# Antibody Fv variants against a Brevibacterium META domain-containing protein

The target was a META domain-containing protein from Brevibacterium.

Target sequence: MADPTPQVQGRWNAQDPANAFLSFGDLVPEGESRPFTNPGEGQLSGSDGCNGVGGSYRPDGDTATIRRGPSTLRACPGVDTWLRGAAKVRVDGDTLHVFNSRDEEIGTLTRAHDA

Starting Fv, numbered sequentially along each chain: VH: EVQLVESGGGLVQPGGSLRLSCAASGFTFSDFWMNWVRQAPGKGLEWVGDIGDEFLNYTTHYAESVKGRFTISRDDSKNSLYLQMNSLKTEDTAVYYCARTPLYVPGDDNEDLRKAPWGQGTTVTVSS VL: DIVMTQTPLSLSVTPGQPASISCKSSQSVLNDFGLSLLNWVLQKPGQSPQRLIYEASNRDSGVPDRFSGSGSGTDFTLKISRVEAEDVGVYYCMQTFILYTFGQGTKLEIK

Co-folded model of the target and the binder:
């Protein structure tokens, strides 16, 4: 049986900073492995506008939990890097609600539509 | 074994152009930000610029001394970093190094990801 | 740009004696995680630079424990408890907090 496409899958953009985003990739198929991604997880890529926000995600219905992978630790003065705190997300149509590890909502992202 | 090998240095006249390359091996090149650093004869180290990974849309940053004249690029399929140098000045004379930005994993300290290897350098001489 | 200022610029040391190098940044290099993004880099004669210390006080693998880094925010020190002949070269502090900048270098020689 093929795995269903997660509701979170795809790219989601921040309004501020404009270059911040999360991108939820395909789930890792059973019996395969990927760097920093366990079976049953998908690859997560993204940026908080300054440093990468990469790792993996585990979907559960309209939500997903985030497990962080490697990143740089640079500072970017004047950039609101709020997305760095992302630990869980919830889909609501074209809006992605983003929560920190204490389950507090820290912001929203908007679904990107292909070209 | 992690290796970075620069090439493309040489003698060029002021106002000329030169393209440097850095071939990477022994690590997943596409995961890492990469840097160019230079050292003028008898002088200290000077950061030239960096380039991010695909997830940061290959964003670049430059030292003020080279901004507008130098362009950093990369080709992840060839494990290669590039420095395009235009409008060269005599003060650009230096050994040019490529260097890898270390990565940090929260709660899991992978020593190999934290390493910051440098290449051996390639010499650029800008002279009439 | 963050300016990194090293003192002294030159140091001549009798083998077995301690050495100390100061580095001051023009603004704090302490990030939101409490890490000072300050490195110490050694360039031995005829060689490429190599990092010795990261995050102000962490020794890289293979770096002898006679090297120690300390400090936070703006004021940093590299100490060599007992200088050996192989320690000769130029020592640079380098911040990676906002872009990258290097100190001027401190040349260590054996007397």
């Amino acid at each position: 049986m093929a795995d269903p496409t997660p509701q979170v899958q795809g790219r989601w953009n921040a309004q501020d900073p404009a270059n911040a985003f999360l991108s939820f990739g395909d789930l890792v198929p059973e019996g395969e492995s990927r760097p920093f991604t366990n079976p049953g997880e998908g690859q997560l890529s993204g940026s908080d506008g300054c440093n990468g926000v990469g790792g993996s995600y585990r979907p559960d219905g309209d939500t997903a939990t985030i497990r962080r992978g490697p990143s740089t630790l640079r500072a970017c003065p004047g950039v609101d890097t709020w997305l760095r705190g992302a630990a869980k997300v919830r889909v609501d149509g074209d809006t992605l609600h983003v929560f920190n590890s204490r389950d507090e909502e820290i912001g929203t992202l908007t679904r990107a539509h292909d070209a | 074994e992690v290796q970075l090998v620069e090439s493309g240095g040489g003698l060029v006249q002021p106002g000329g152009s030169l393209r440097l390359s850095c071939a990477a091996s022994g690590f997943t090149f596409s995961d890492f930000w990469m840097n160019w650093v230079r050292q003028a004869p008898g002088k200290g180290l000077e950061w030239v610029g960096d380039i991010g990974d695909e997830f940061l849309n290959y964003t670049t940053h430059y030292a003020e001394s080279v901004k507008g004249r130098f362009t950093i690029s990369r080709d992840d399929s060839k494990n290669s970093l590039y420095l395009q140098m235009n409008s060269l000045k005599t003060e650009d004379t230096a050994v040019y190094y490529c260097a890898r930005t270390p990565l940090y994993v929260p709660g899991d300290d992978n020593e190999d990801l934290r390493k910051a290897p440098w290449g051996q350098g390639t010499t650029v001489t800008v002279s009439s | 740009d963050i300016v990194m200022t090293q003192t002294p610029l030159s140091l001549s040391v009798t083998p077995g004696q301690p050495a100390s190098i100061s580095c001051k940044s023009s603004q704090s290099v302490l990030n939101d995680f409490g890490l000072s993004l300050l490195n110490w880099v050694l360039q031995k004669p005829g060689q490429s630079p190599q990092r010795l210390i990261y995050e102000a006080s962490n020794r890289d693998s293979g770096v002898p424990d006679r090297f120690s880094g300390s400090g936070s925010g703006t004021d940093f020190t590299l100490k060599i408890s007992r200088v050996e002949a192989e320690d000769v070269g130029v020592y640079y502090c380098m911040q990676t907090f906002i872009l990258y900048t290097f100190g001027q270098g401190t040349k260590l020689e054996i007397k």

All structures and binding changes described here were predicted computationally, and none was measured.

## Heavy CDR-H3 and light CDR-L3

In the first trial, the computed verdict on arginine in place of heavy Tyr104 was probably no real difference in affinity. The starting design had no reliably modelled binding pose. In the variant, heavy Arg104 formed a backbone-to-backbone hydrogen bond with target Ser71 and lay against target Leu73. Neither interaction requires a positive charge, which may be why arginine offered no advantage. The starting design remained the baseline.

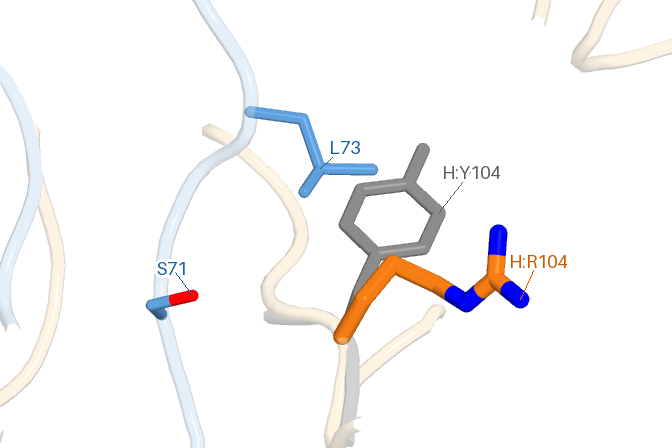
Arginine in place of heavy Tyr104 near target Ser71 and Leu73, with the old side chain in gray, the new one in orange and target residues in blue. Only one of the repeated predictions is pictured each time, with dashes for its possible hydrogen bonds; the text follows the consensus of the predictions, so the two can differ.

With asparagine in place of heavy Tyr104, the Fv ended up predicted to bind much like the baseline. Neither design could be placed on the target with confidence, so contacts offered no explanation. Aromatic, charged and small polar residues had fared alike, suggesting that this side chain mattered little in the starting background. Tyrosine was retained.

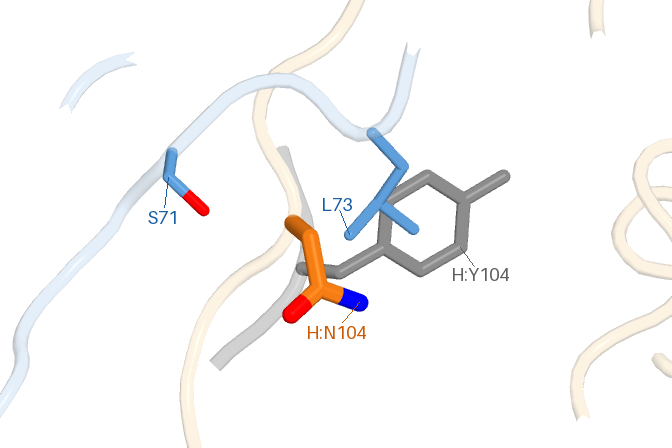
Asparagine in place of heavy Tyr104, shown with target Ser71 and Leu73.

After histidine was put in place of light Thr96, in CDR-L3, the Fv showed a predicted loss in affinity. The pose was uncertain before and after, and the loss could not be traced to a contact. The substitution was discarded.

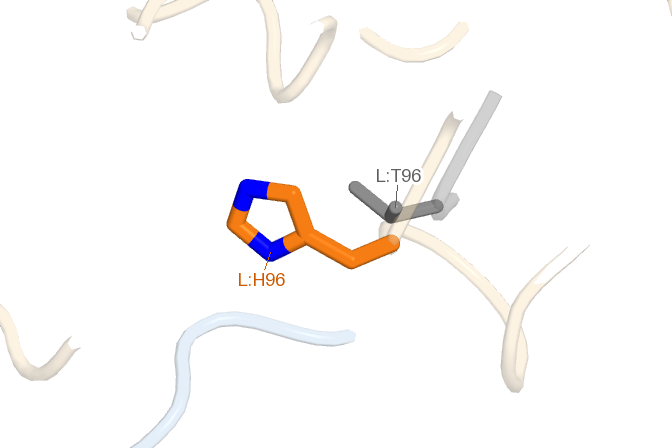
Histidine in place of light Thr96, with no target residue near enough to be drawn.

The prediction for phenylalanine in place of light Thr96 was likewise a loss in affinity, again without a dependable pose. Histidine and phenylalanine both replace a small, branched side chain with a ring, so the loop may have lacked room for them or relied on the threonine hydroxyl. Threonine stayed.

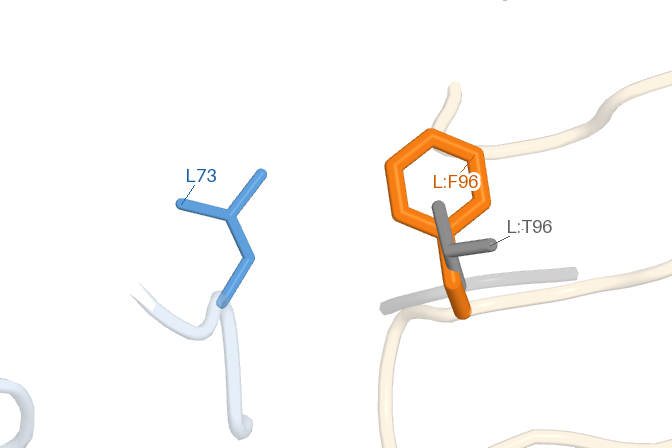
Phenylalanine in place of light Thr96 near target Leu73, with the previous binder superimposed on the new pose.

## The light-chain loops

With aspartate in place of light Phe33, in CDR-L1, the Fv became a far stronger predicted binder. Whereas the baseline had no settled pose, the variant adopted one in which light Asp33 formed a salt bridge with Arg84, in a helix of the target. A carboxylate complements the charge of arginine as a phenyl ring cannot, and this pairing plausibly helped to fix the orientation of the Fv. The variant became the baseline.

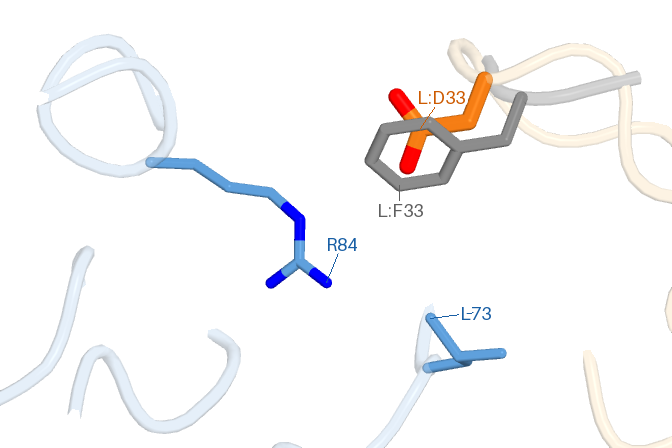
Aspartate in place of light Phe33, shown with target Leu73 and Arg84.

After leucine was put in place of light Phe97, in CDR-L3, the Fv showed a gain in predicted affinity. Either residue rested against target Ala75 and shared a main-chain hydrogen bond with it, so the contacts did not account for the gain. The smaller, more flexible leucine may simply have fitted more easily where the backbones approached each other. It was carried forward alongside light Asp33.

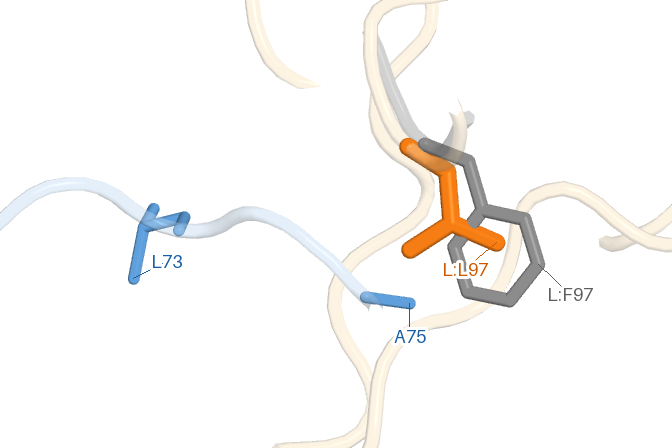
Leucine in place of light Phe97, shown with target Leu73 and Ala75.

The computed verdict on isoleucine in place of light Asn31, in CDR-L1, was a large loss in affinity. Asparagine had only grazed target Leu73, whereas isoleucine packed against it, so the added hydrophobic contact gave no warning of the result. One possibility is that the polar amide supported the shape of the loop bearing light Asp33, and that a β-branched hydrocarbon disturbed it. Asparagine was kept.

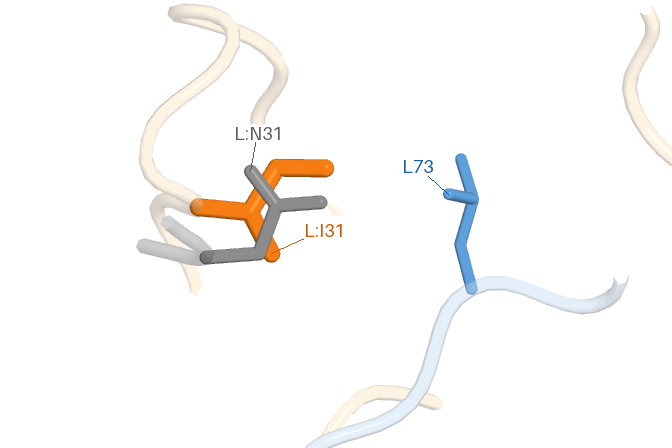
Isoleucine in place of light Asn31, shown with target Leu73.

## Heavy CDR-H2 and light CDR-L1

With proline in place of heavy Phe55, in CDR-H2, the Fv ended up a stronger binder in the model. Phenylalanine had lain against target Phe21 and Ser45, and proline kept only the contact with Phe21. Proline rings often pack well on aromatic side chains, and they also restrict the backbone, so a better-organized loop may have outweighed the smaller footprint. The substitution joined light Asp33 and Leu97 in the baseline.

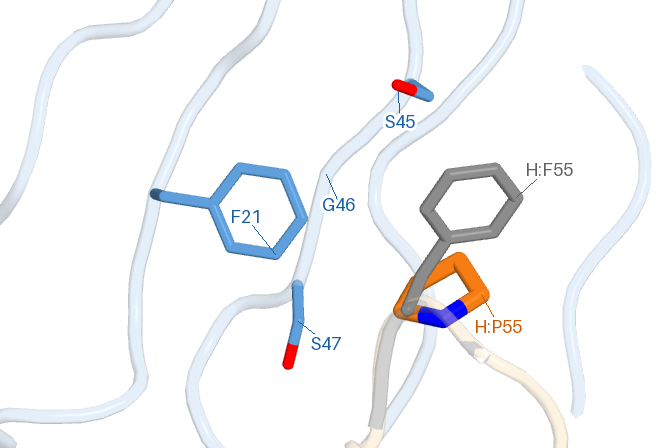
Proline in place of heavy Phe55, shown with target Phe21, Ser45, Gly46 and Ser47.

After valine was put in place of light Leu37, in CDR-L1, predicted affinity was about level with the baseline. Valine packed against target Leu73 as leucine had, suggesting that a shorter aliphatic side chain could still serve this hydrophobic contact. Leucine was retained.

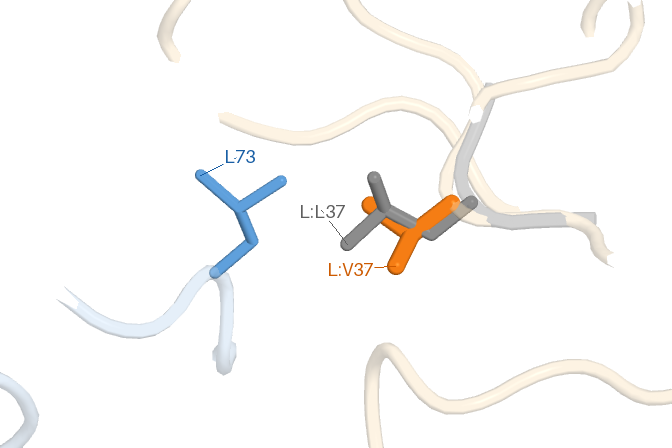
Valine in place of light Leu37, shown with target Leu73.

## Along heavy CDR-H3

The prediction for phenylalanine in place of heavy Leu103 was a steep fall in affinity. Leucine had sat against target Pro70 and Ser71, and phenylalanine preserved those contacts while also reaching target Thr72. The wider contact did not itself explain the loss, although the rigid ring may have crowded the target loop where it ran close to CDR-H3. The baseline was unchanged.

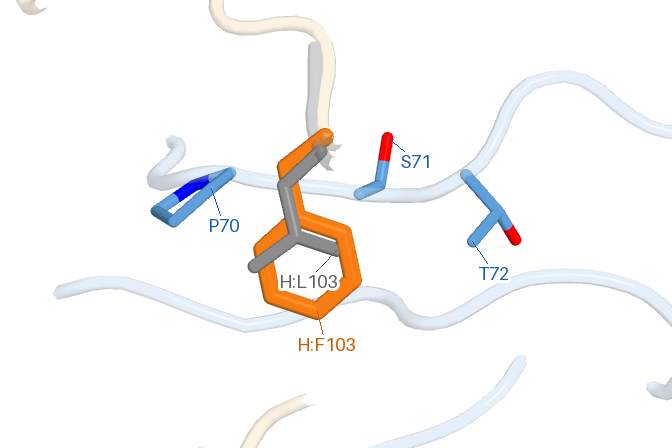
Phenylalanine in place of heavy Leu103, shown with target Pro70, Ser71 and Thr72.

With glutamate in place of heavy Pro106, the Fv was expected to bind about as well as the baseline. Proline had leaned on target Arg68, but glutamate made no persistent contact with the target despite its complementary charge. Elsewhere, light Asp33 lost its salt bridge to target Arg84, and light Asp32 came to pack against that arginine. These shifts may have offset one another, though the trial could not separate them. They also cautioned against crediting the salt bridge alone for the earlier benefit of light Asp33. Glutamate was not adopted.

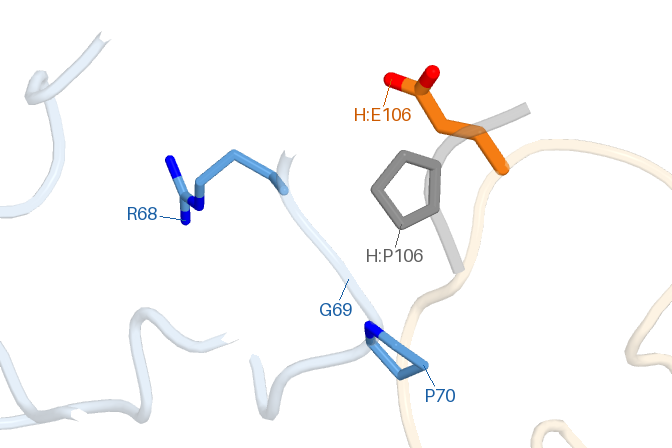
Glutamate in place of heavy Pro106, shown with target Arg68, Gly69 and Pro70.

After alanine was put in place of heavy Thr101, the Fv showed rough parity with the baseline in computed affinity. Threonine had merely brushed target Thr72, and alanine had no lasting contact with the target. So marginal an interaction probably contributed little. Threonine remained in the baseline.

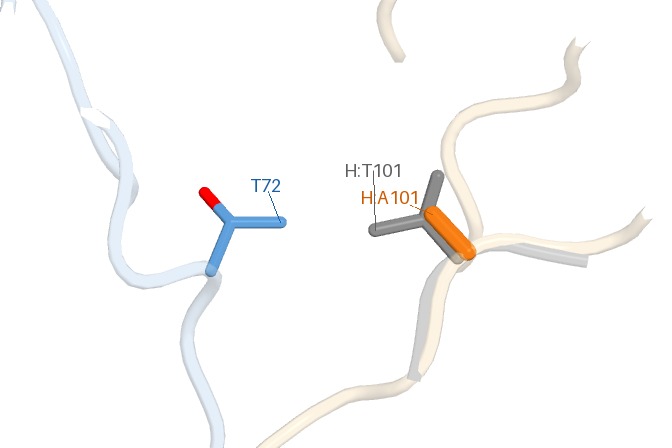
Alanine in place of heavy Thr101, shown with target Thr72.

## Heavy CDR-H1 and CDR-H2

The computed verdict on histidine in place of heavy Trp33, in CDR-H1, was a loss in affinity. Tryptophan had spanned target Thr72 and Arg74, whereas histidine reached only Thr72. Heavy Leu56 also lost its contact with target Ser47. The broad indole offers a good surface for an arginine side chain and may also have helped to position the neighbouring CDR-H2, roles that the smaller ring apparently could not fill. Tryptophan was kept.

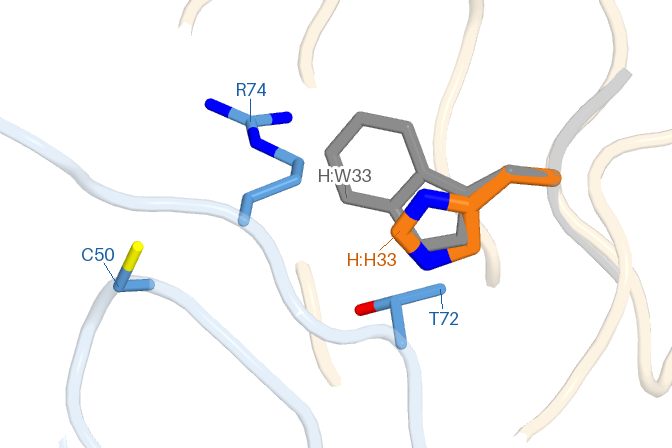
Histidine in place of heavy Trp33, shown with target Cys50, Thr72 and Arg74.

With asparagine in place of heavy Leu56, in CDR-H2, the Fv ended up a weaker predicted binder. Leucine had nestled against target Ser47, Cys50 and Asn51, and asparagine exchanged that packing for a hydrogen bond to Ser47. Because an amide must give up bonds to water to make such an interaction, the new bond probably did not repay the lost nonpolar contact. The substitution was discarded.

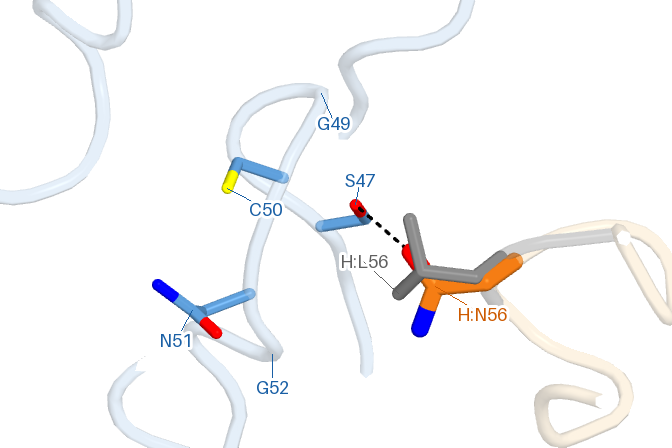
Asparagine in place of heavy Leu56, shown with target Ser47, Gly49, Cys50, Asn51 and Gly52.

## The interface as a whole

The highest-ranked variant combined aspartate in place of light Phe33, leucine in place of light Phe97 and proline in place of heavy Phe55. It was predicted to bind far better than the starting design, and its interface was modelled with confidence.

Final Fv sequence: VH: EVQLVESGGGLVQPGGSLRLSCAASGFTFSDFWMNWVRQAPGKGLEWVGDIGDEPLNYTTHYAESVKGRFTISRDDSKNSLYLQMNSLKTEDTAVYYCARTPLYVPGDDNEDLRKAPWGQGTTVTVSS VL: DIVMTQTPLSLSVTPGQPASISCKSSQSVLNDDGLSLLNWVLQKPGQSPQRLIYEASNRDSGVPDRFSGSGSGTDFTLKISRVEAEDVGVYYCMQTLILYTFGQGTKLEIK

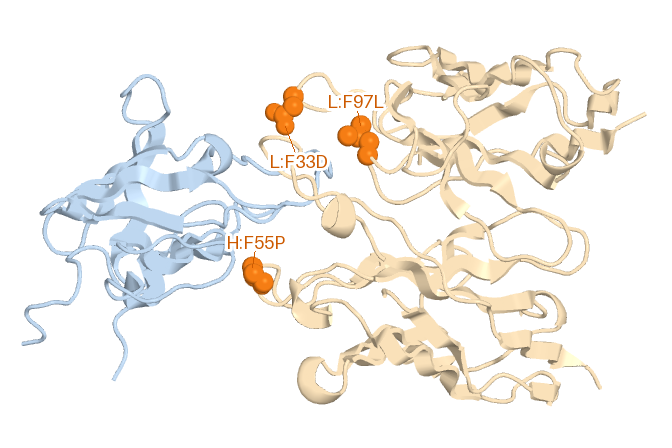
The final complex, with the target in pale blue, the Fv in pale orange and side chains that differ from the starting design as orange spheres.

The predictions favored a binder that followed the target from Arg68 to Pro77, combining backbone hydrogen bonds with nonpolar packing. Heavy Tyr104 and light Leu97 bonded through their main chains to target Ser71 and Ala75, respectively. Heavy Leu103 covered target Pro70 and Ser71, heavy Trp33 lay across target Thr72 and Arg74, and heavy Tyr104 and light Leu37 met target Leu73. Heavy Pro106 touched target Arg68. Heavy Leu113 and light Ile98, neither of which was varied, rested on target Pro70 and Pro77, respectively.

The preferred side chains were aspartate at light 33, facing target Arg84; proline at heavy 55, against target Phe21; a large aromatic at heavy 33; and leucine at light 97, heavy 103 and heavy 56, the last beside target Ser47, Cys50 and Asn51. Light 37 and heavy 101 and 106 tolerated the alternatives tried, as did heavy 104 in the starting background.

The predictions disfavored phenylalanine at light 33, light 97 and heavy 103, aromatic rings at light 96, and isoleucine at light 31, as well as the smaller histidine at heavy 33 and the polar asparagine at heavy 56. Overall, they favored side chains suited to the local space and polarity, and additional contact alone was a poor guide to predicted affinity.